The target is a DUF2188 domain-containing protein from Psychrobacter: MNTKLSGNDLTLAMLERGDEQVWCAVSHKSAEHAMETIINVSSDFIMHIVAFEDGHFLCKEGGRWKYAIPIKKAELTQEEVGL

The starting binder is an antibody Fv, numbered sequentially along each chain: VH: QVQLPESGPRLVKPSETLSLTCSVSGESISRSLRSWTWIRQHPGKGLEWIGNIFVSGIDAYSPSLKTRLTISIDTSKNQFYLRLNSATAADTAVYYCARFAYVRNENFQIVLQDAVWGQGTTVTVSS VL: DIVMTQSPLSLPVTPGEPASISCRSSQSLFSDYRPTSLDWYLQKPGQSPQLLIYLVSKRYSGVPDRFSGSGSGTYFTLKISRVEAEDVGVYYCMQSSTKYPTFGQGTKVEIK

Backbone model:
Amino acid sequence: MNTKLSGNDLTLAMLERGDEQVWCAVSHKSAEHAMETIINVSSDFIMHIVAFEDGHFLCKEGGRWKYAIPIKKAELTQEEVGL
Amino acid sequence: QVQLPESGPRLVKPSETLSLTCSVSGESISRSLRSWTWIRQHPGKGLEWIGNIFVSGIDAYSPSLKTRLTISIDTSKNQFYLRLNSATAADTAVYYCARFAYVRNENFQIVLQDAVWGQGTTVTVSS
Amino acid sequence: DIVMTQSPLSLPVTPGEPASISCRSSQSLFSDYRPTSLDWYLQKPGQSPQLLIYLVSKRYSGVPDRFSGSGSGTYFTLKISRVEAEDVGVYYCMQSSTKYPTFGQGTKVEIK
Repeated sequence: MNTKLSGNDLTLAMLERGDEQVWCAVSHKSAEHAMETIINVSSDFIMHIVAFEDGHFLCKEGGRWKYAIPIKKAELTQEEVGL
Repeated sequence: QVQLPESGPRLVKPSETLSLTCSVSGESISRSLRSWTWIRQHPGKGLEWIGNIFVSGIDAYSPSLKTRLTISIDTSKNQFYLRLNSATAADTAVYYCARFAYVRNENFQIVLQDAVWGQGTTVTVSS
Repeated sequence: DIVMTQSPLSLPVTPGEPASISCRSSQSLFSDYRPTSLDWYLQKPGQSPQLLIYLVSKRYSGVPDRFSGSGSGTYFTLKISRVEAEDVGVYYCMQSSTKYPTFGQGTKVEIK
């Protein structure tokens, strides 16, 4: 059964298809915590993810995060990248 | 259906703490992407957003009240609370609790889905 | 803080006629990562506010199609194509596109 990618897995898939950066809400705690920071408009937790190393997402802004949740739709769909 | 009755003392003396409870029914307060919010309305005046909290602990407070205001959740009682220290006559208002529910749309944006308000409770701060 | 300024503050209407309420923000409500969160509420006499329009132009469930919202940036409008007696009350815009949500002052719509 095909399931849509979400959360960290979607960020990883976008990096794997060749995106230079992924605009994400980030958190050390959980995907839900990351998404709720958007609602209360905390720009301190909106990052451009450029890589994944040692279980952490690396951001252009210089930090490392356990959770990175895309906040914009990719230009390509899951189908277009073969996922 | 989600309902949000407010309760607490209707009269508060100046310098004391204004404390209100919002009892949530029809939905678990433990759900994510729900803003548990307090809004007030001074006599004859418009609506003023004063603060919110998510079950994750993320909160925000109006800058004019931030130094005196605490909002908290008790998931076991399915309730959330307003605590406003050092009350003055200027805090006299109708207090509403409200719940704003959010979803991700097809473009991965977080957007409002629903808004529910309590009936409001009048609090008077007077000697 | 974003100040939301409504106009007019008082709007006497005759049933059957159109009505228009504007809301202006002190800063643009545009965001690179979320759509503009500009909502309209109606507070009927003696009642709690109720949602009419969200995300600038989307009607909430059960809201009649005589209500419409539009706008972008700093200027937003609620229109009622044909006012009915049940539409009386105070209308508020609210932005939650920035760090601290804020309401407009309200527009009182009443039958003249």

All structures and outcomes here are computed predictions, and none comes from an experiment.

Round 1 makes VH F54N+D59S in the starting design, our first incumbent, or best design so far. In CDR-H2, VH F54 rests against target E36, I39 and N40, all helical residues, while VH D59 only grazes target N40. This variant is predicted to bind far less well than the incumbent. It cannot be placed reliably on the target, so its contacts are unknown. Trading a broad nonpolar ring for a small amide plausibly costs packing, although the two mutations cannot be separated.

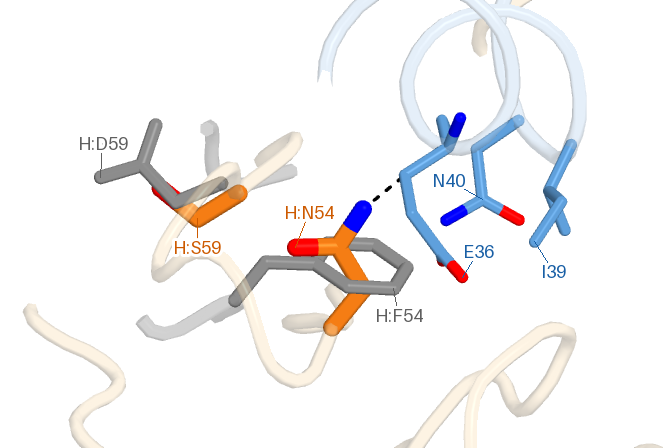
VH F54N+D59S beside target E36, I39 and N40, with old side chains in gray, new ones in orange and target residues in blue. Here and below, any dashes link polar atoms that lie close in one sampled model; the text counts only contacts that most of the models share.

Round 2 tries VH F54L+F108S, replacing the same ring and another in CDR-H3 that touches target L10. The expected effect on affinity is about nil, and the incumbent stays. VH L54 keeps target E36 and I39 but gives up N40, and VH S108 leaves target L10 and just brushes K72. Nearby, VH L33 gains contact with target I39, and VH S56 with target H33 and E36. Leucine seems able to do much of the ring's nonpolar work, and these gains may offset the losses.

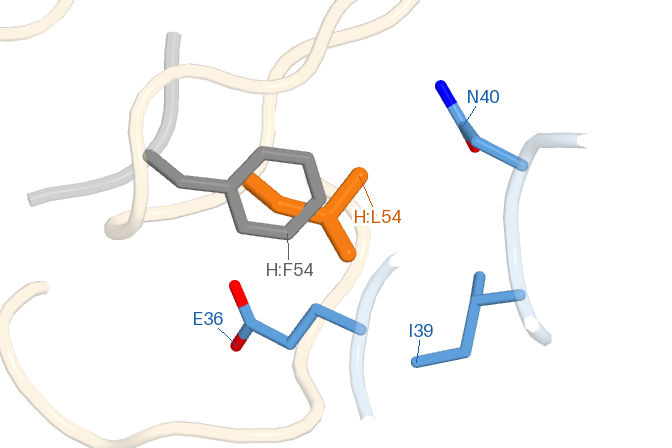
VH F54L with target E36, I39 and N40.

Round 3 tests VH F54W+S56N, enlarging both the ring on the target helix and the serine that hydrogen-bonds to target E36. Compared with the incumbent, the variant shows a predicted loss of affinity and is dropped. No dependable binding geometry emerges. Crowding against the helix is a reasonable guess, since both side chains grow.

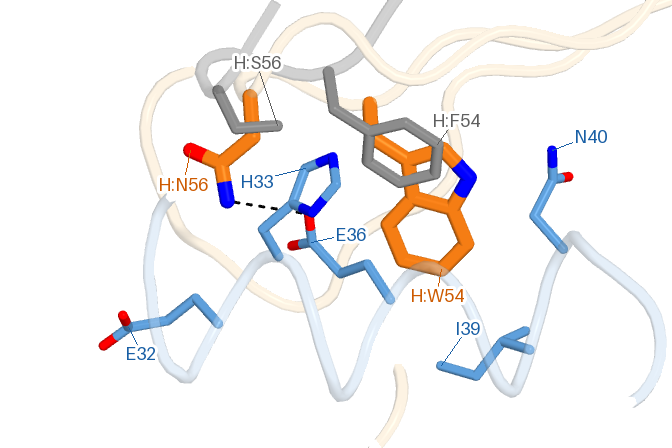
VH F54W+S56N with target E32, H33, E36, I39 and N40.

Round 4 combines VH F54N+I58Y with VL Y33I. Alongside VH F54, VH I58 lies across target H33, E36, T37 and N40, while VL Y33 in CDR-L1 meets target W23 and I38. The variant is modelled as a weaker binder than the incumbent, which stays. Its position on the target is uncertain. Both designs with asparagine at VH 54 have lost ground, which suggests a need for nonpolar surface there, though other mutations accompany it each time.

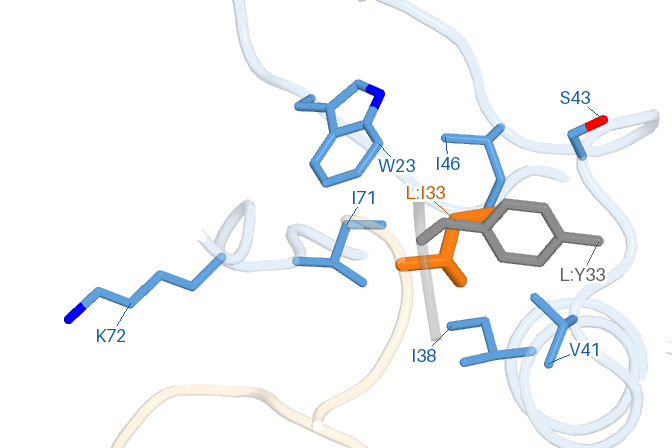
VL Y33I with target W23, I38, V41, S43, I46, I71 and K72.

Round 5 pairs VH Y102W with VL R34M. VH Y102, in CDR-H3, leans on target I39, and VL R34 hydrogen-bonds to the backbone of target I38 and I39. Little effect on affinity is expected, so neither mutation is kept. VH W102 still covers target I39, VL M34 exchanges the hydrogen bonds for packing against target I38, and VH L33 adds packing against target E36. Nonpolar contact may be making up for the lost polar bonds.

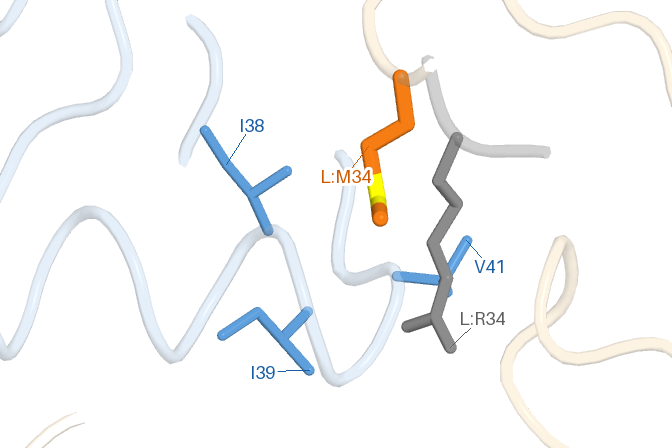
VL R34M with target I38, I39 and V41.

Round 6 introduces VH I58L+Y102Q+N107W. VH I58 sits along the target helix between H33 and N40, VH Y102 covers target I39, and VH N107 hardly reaches target K72. Relative to the incumbent, computed affinity falls steeply, and the variant is discarded. There is no trustworthy complex to inspect. A polar glutamine may be a poor partner for target I39, but the altered branching at VH 58 or the bulk at VH 107 could also matter.

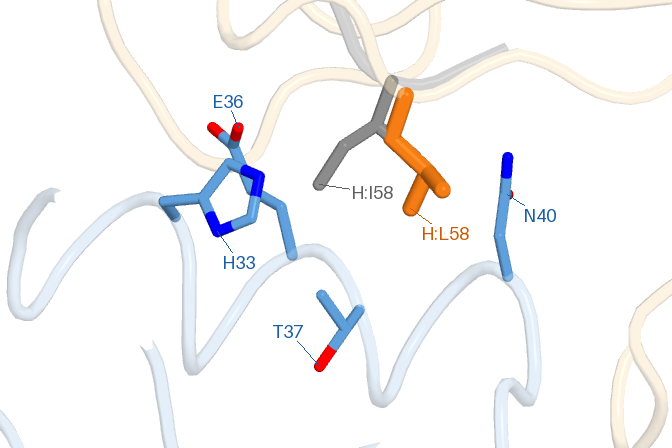
VH I58L, overlaid on the incumbent's pose, with target H33, E36, T37 and N40.

Round 7 makes VH Y102L+N107T, again changing the tyrosine on target I39 and the asparagine near target K72. The variant is predicted to fall far short of the incumbent in binding. Its contacts cannot be assigned with confidence. Leucine is nonpolar, so if VH 102 is responsible, hydrophobicity alone is not enough: the position may need the reach and flat face that tyrosine and tryptophan share.

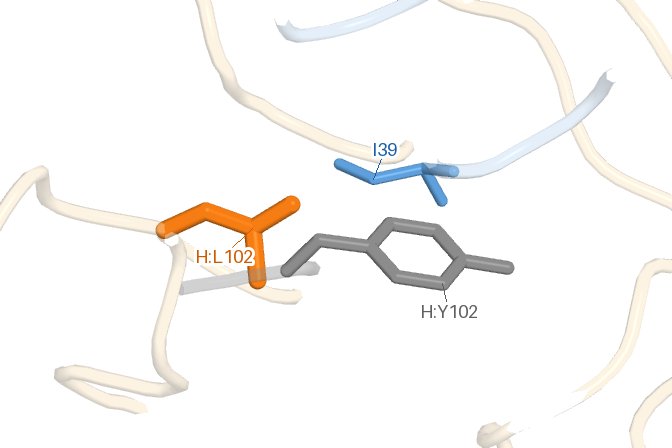
VH Y102L with target I39.

Round 8 tries VH Y102G + VL T98I, removing the side chain over target I39 and changing a CDR-L3 threonine that skims target V41. The predicted effect on affinity is strongly detrimental, and the starting design remains the incumbent. The modelling yields no reliable arrangement. Glutamine, leucine and glycine at VH 102 have now all accompanied large losses, which supports a need for an aromatic ring without isolating it.

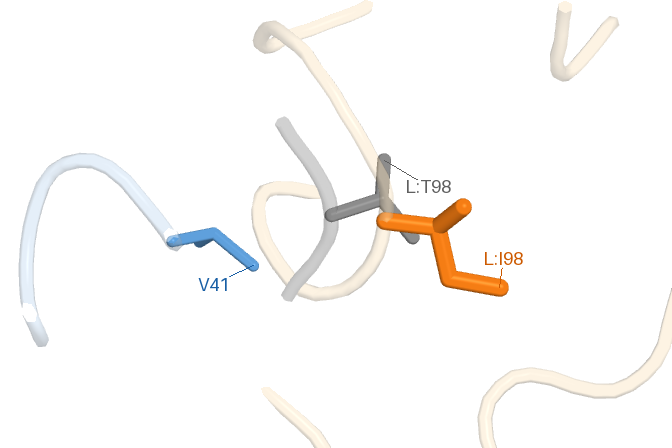
VL T98I, overlaid on the incumbent's pose, with target V41.

Round 9 tests VH F100Y + VL D32E. VH F100 has no consistent contact with the target, and VL D32 lies against target W23. Compared with the incumbent, this variant shows a predicted gain in affinity, and both mutations are carried forward. VL E32 keeps target W23, packs against and forms a salt bridge with target K73, and makes a backbone-to-backbone hydrogen bond with target A74. Glutamate's extra methylene probably brings the charge within reach of the lysine. VH Y100 still makes no lasting contact, though an indirect contribution is possible.

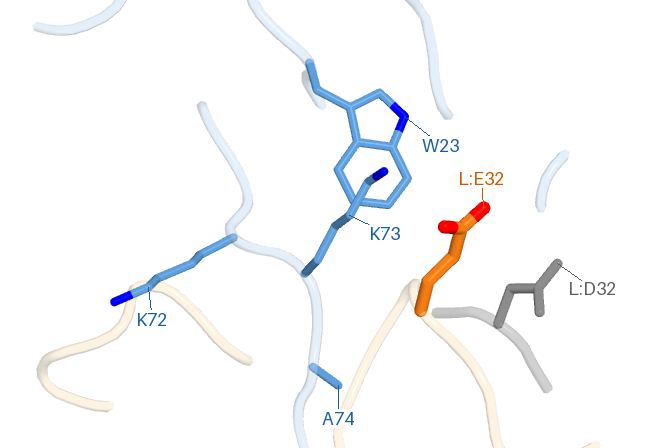
VL D32E with target W23, K72, K73 and A74.

Round 10 makes VH N52D + VL S96G. VH N52 hydrogen-bonds to target N40, and VL S96 has only a glancing contact with target V41. The variant is predicted to bind about as well as the incumbent and is not adopted. Neither new residue engages the target steadily. The hydrogen bond may be worth little, as often happens when water can satisfy the same groups.

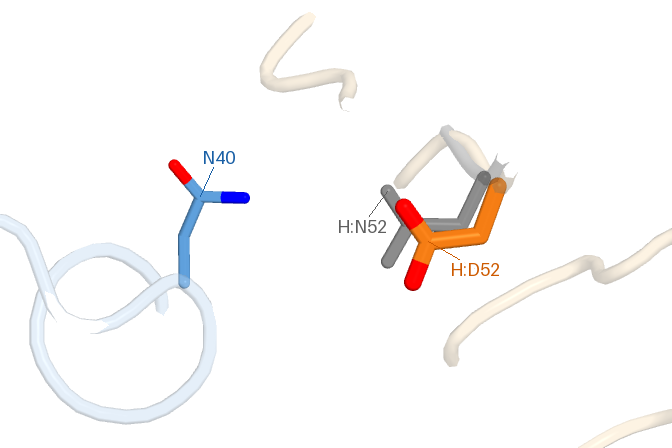
VH N52D with target N40.

Round 11 introduces VH S32D+S56P. VH S32, in CDR-H1, sits against target E32, and VH S56 hydrogen-bonds to target E36. The expected effect on affinity is severely detrimental, so the incumbent stands. With no credible bound structure, we can only reason from chemistry. Aspartate brings negative charge toward an acidic stretch of the target, while proline removes a hydroxyl and a backbone NH and constrains the loop.

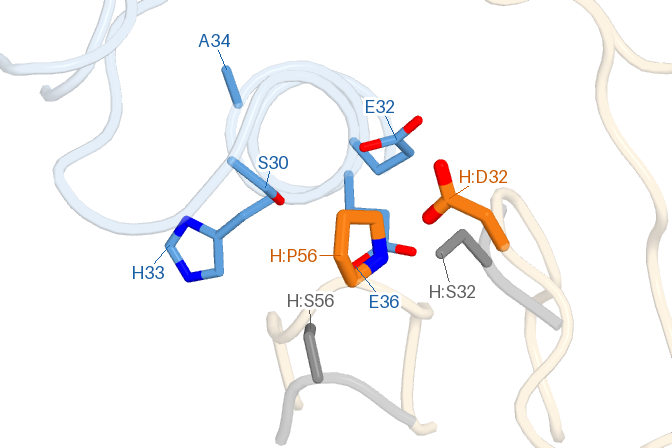
VH S32D+S56P, overlaid on the incumbent's pose, with target S30, E32, H33, A34 and E36.

Round 12 combines VH S32G+F54I with VL S96N. VH S32 touches target E32, VH F54 covers target E36, I39 and N40, and VL S96 grazes target V41. Against the incumbent, modelled affinity drops, and the variant is set aside. VH G32 only skims the helix, VH I54 loses target N40, and VL N96 makes no steady contact. Farther away, VH I110 loses target I39 and VL K58 its salt bridge to target E79, while VL F30 gains target L76 and the contacts around target E80 rearrange. Leucine at VH 54 also lost target N40 without a net penalty, so that loss alone is an unlikely explanation.

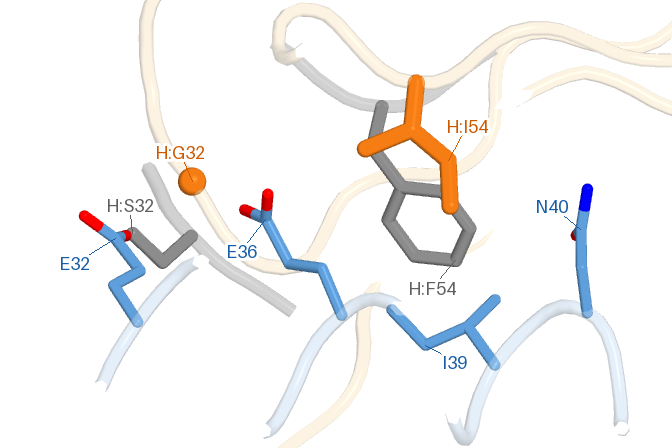
VH S32G+F54I with target E32, E36, I39 and N40.

Round 13 tries VH F54Y+I58S, changing neighbours that together cover target H33, E36, T37, I39 and N40. The variant is predicted to underperform the incumbent in binding and is not kept. VH Y54 preserves the ring's contacts. VH S58 touches target E36 and hydrogen-bonds to T37 but no longer covers H33 or N40. Meanwhile VH S56 picks up target H33, and VL R34 loses packing against target I38. The likeliest reading is that a new hydrogen bond does not repay the nonpolar surface lost at VH 58.

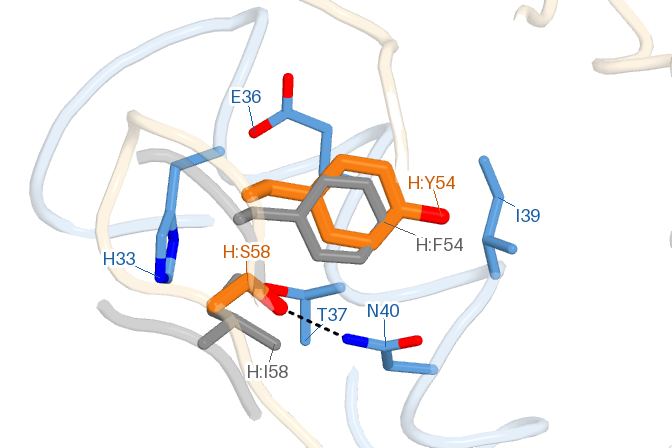
VH F54Y+I58S with target H33, E36, T37, I39 and N40.

Round 14 tests VH I58V+N107D with VL Y33V. In the incumbent, VH I58 lies on target H33, E36, T37 and N40, VH N107 on target K72, and VL Y33 on target W23, S43 and I46. The predicted effect on affinity is beneficial, and this variant becomes the incumbent. VH V58 keeps its partners except target H33, and VL V33 settles against target W23, I38 and I46. VH D107 scarcely meets target K72, so no salt bridge explains the gain. Valine may suit the nonpolar patch at VL 33 while preserving beta branching at VH 58, but no single mutation can take the credit.

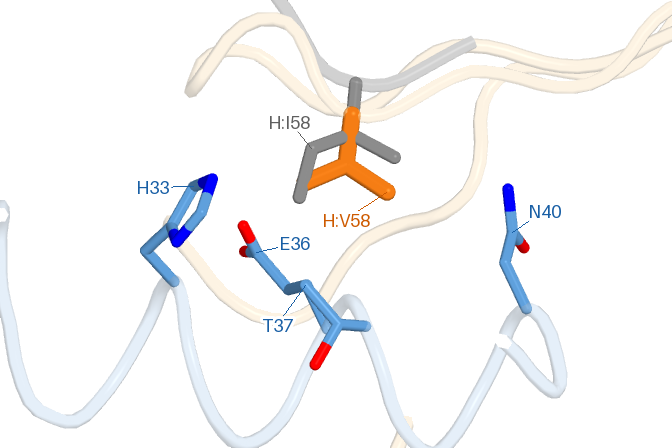
VH I58V with target H33, E36, T37 and N40.

Round 15 makes VH R104L+F108L in CDR-H3. VH R104 rests on target M35 and hydrogen-bonds to the backbone of target P70, and VH F108 touches target L10. Compared with the incumbent, the variant shows a large predicted gain in affinity and takes its place. VH L104 keeps target M35 without the hydrogen bond. VH L108 nestles among target L10, P70, I71 and K72 and forms a main-chain hydrogen bond with K72, against which VH Q109 now packs as well. Together, the smaller side chains probably let the loop lie closer to the target.

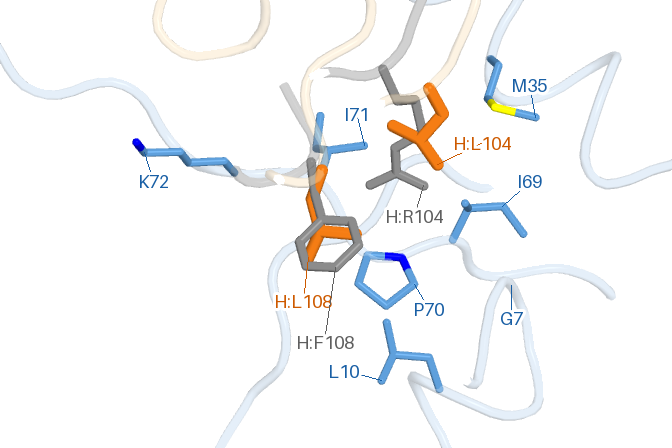
VH R104L+F108L with target G7, L10, M35, I69, P70, I71 and K72.

Round 16 tries VH E106D + VL T98N. VH E106 forms a salt bridge with target K4, and VL T98 brushes target V41. Essentially no effect on affinity is expected, and the incumbent stays. Both contacts persist, presumably because the flexible lysine can follow the shorter acid and VL 98 is peripheral.

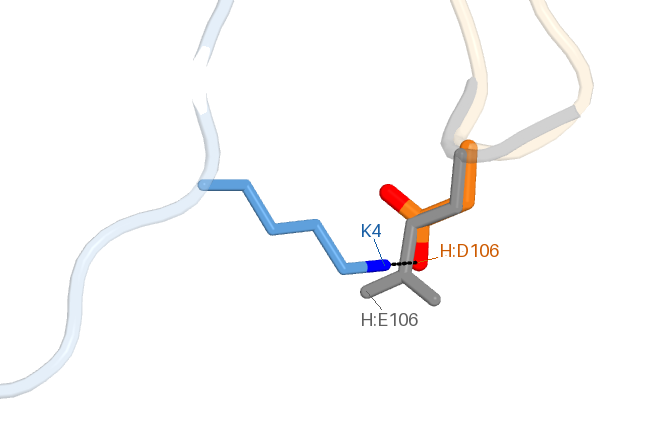
VH E106D with target K4.

The best design overall is the one from round 15, carrying VH I58V+F100Y+R104L+N107D+F108L and VL D32E+Y33V. It is predicted to bind far better than the starting design, and its interface is modelled with confidence.

Its sequence is: VH: QVQLPESGPRLVKPSETLSLTCSVSGESISRSLRSWTWIRQHPGKGLEWIGNIFVSGVDAYSPSLKTRLTISIDTSKNQFYLRLNSATAADTAVYYCARYAYVLNEDLQIVLQDAVWGQGTTVTVSS VL: DIVMTQSPLSLPVTPGEPASISCRSSQSLFSEVRPTSLDWYLQKPGQSPQLLIYLVSKRYSGVPDRFSGSGSGTYFTLKISRVEAEDVGVYYCMQSSTKYPTFGQGTKVEIK

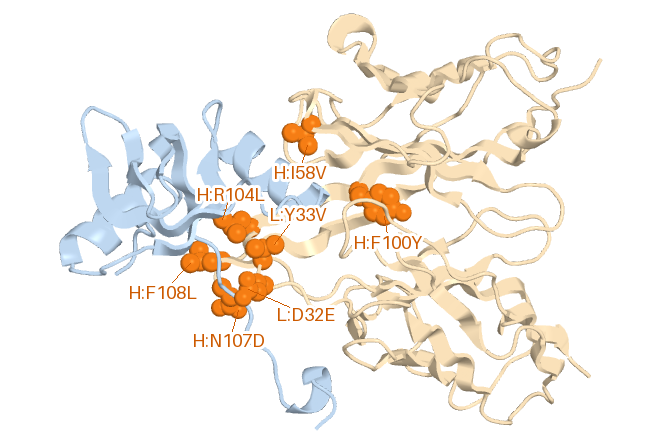
The whole final complex, with the target in pale blue, the binder in pale orange and the side chains that differ from the start as orange spheres.

What the predictions favor, first, is well-fitted nonpolar cover for the target helix from E32 to N40. That means phenylalanine or perhaps leucine at VH 54, valine or isoleucine at VH 58, and an aromatic ring at VH 102 over target I39. VH L33 and I110, never varied, complete this cover, and serine at VH 56 supplies a hydrogen bond to target E36.

Around that core, they favor compact aliphatic side chains: leucine at VH 104 on target M35, leucine at VH 108 against target L10 and P70 to K72, and valine at VL 33 on target W23, I38 and I46. Acids fit where they can reach lysines, with glutamate at VL 32 for target K73 and either acid at VH 106 for target K4.

They disfavor designs with small polar residues at VH 54 or 58, tryptophan at VH 54, no ring at VH 102, or an acid at VH 32 together with proline at VH 56. Because every round changes several residues, each of these preferences is an inference from combinations.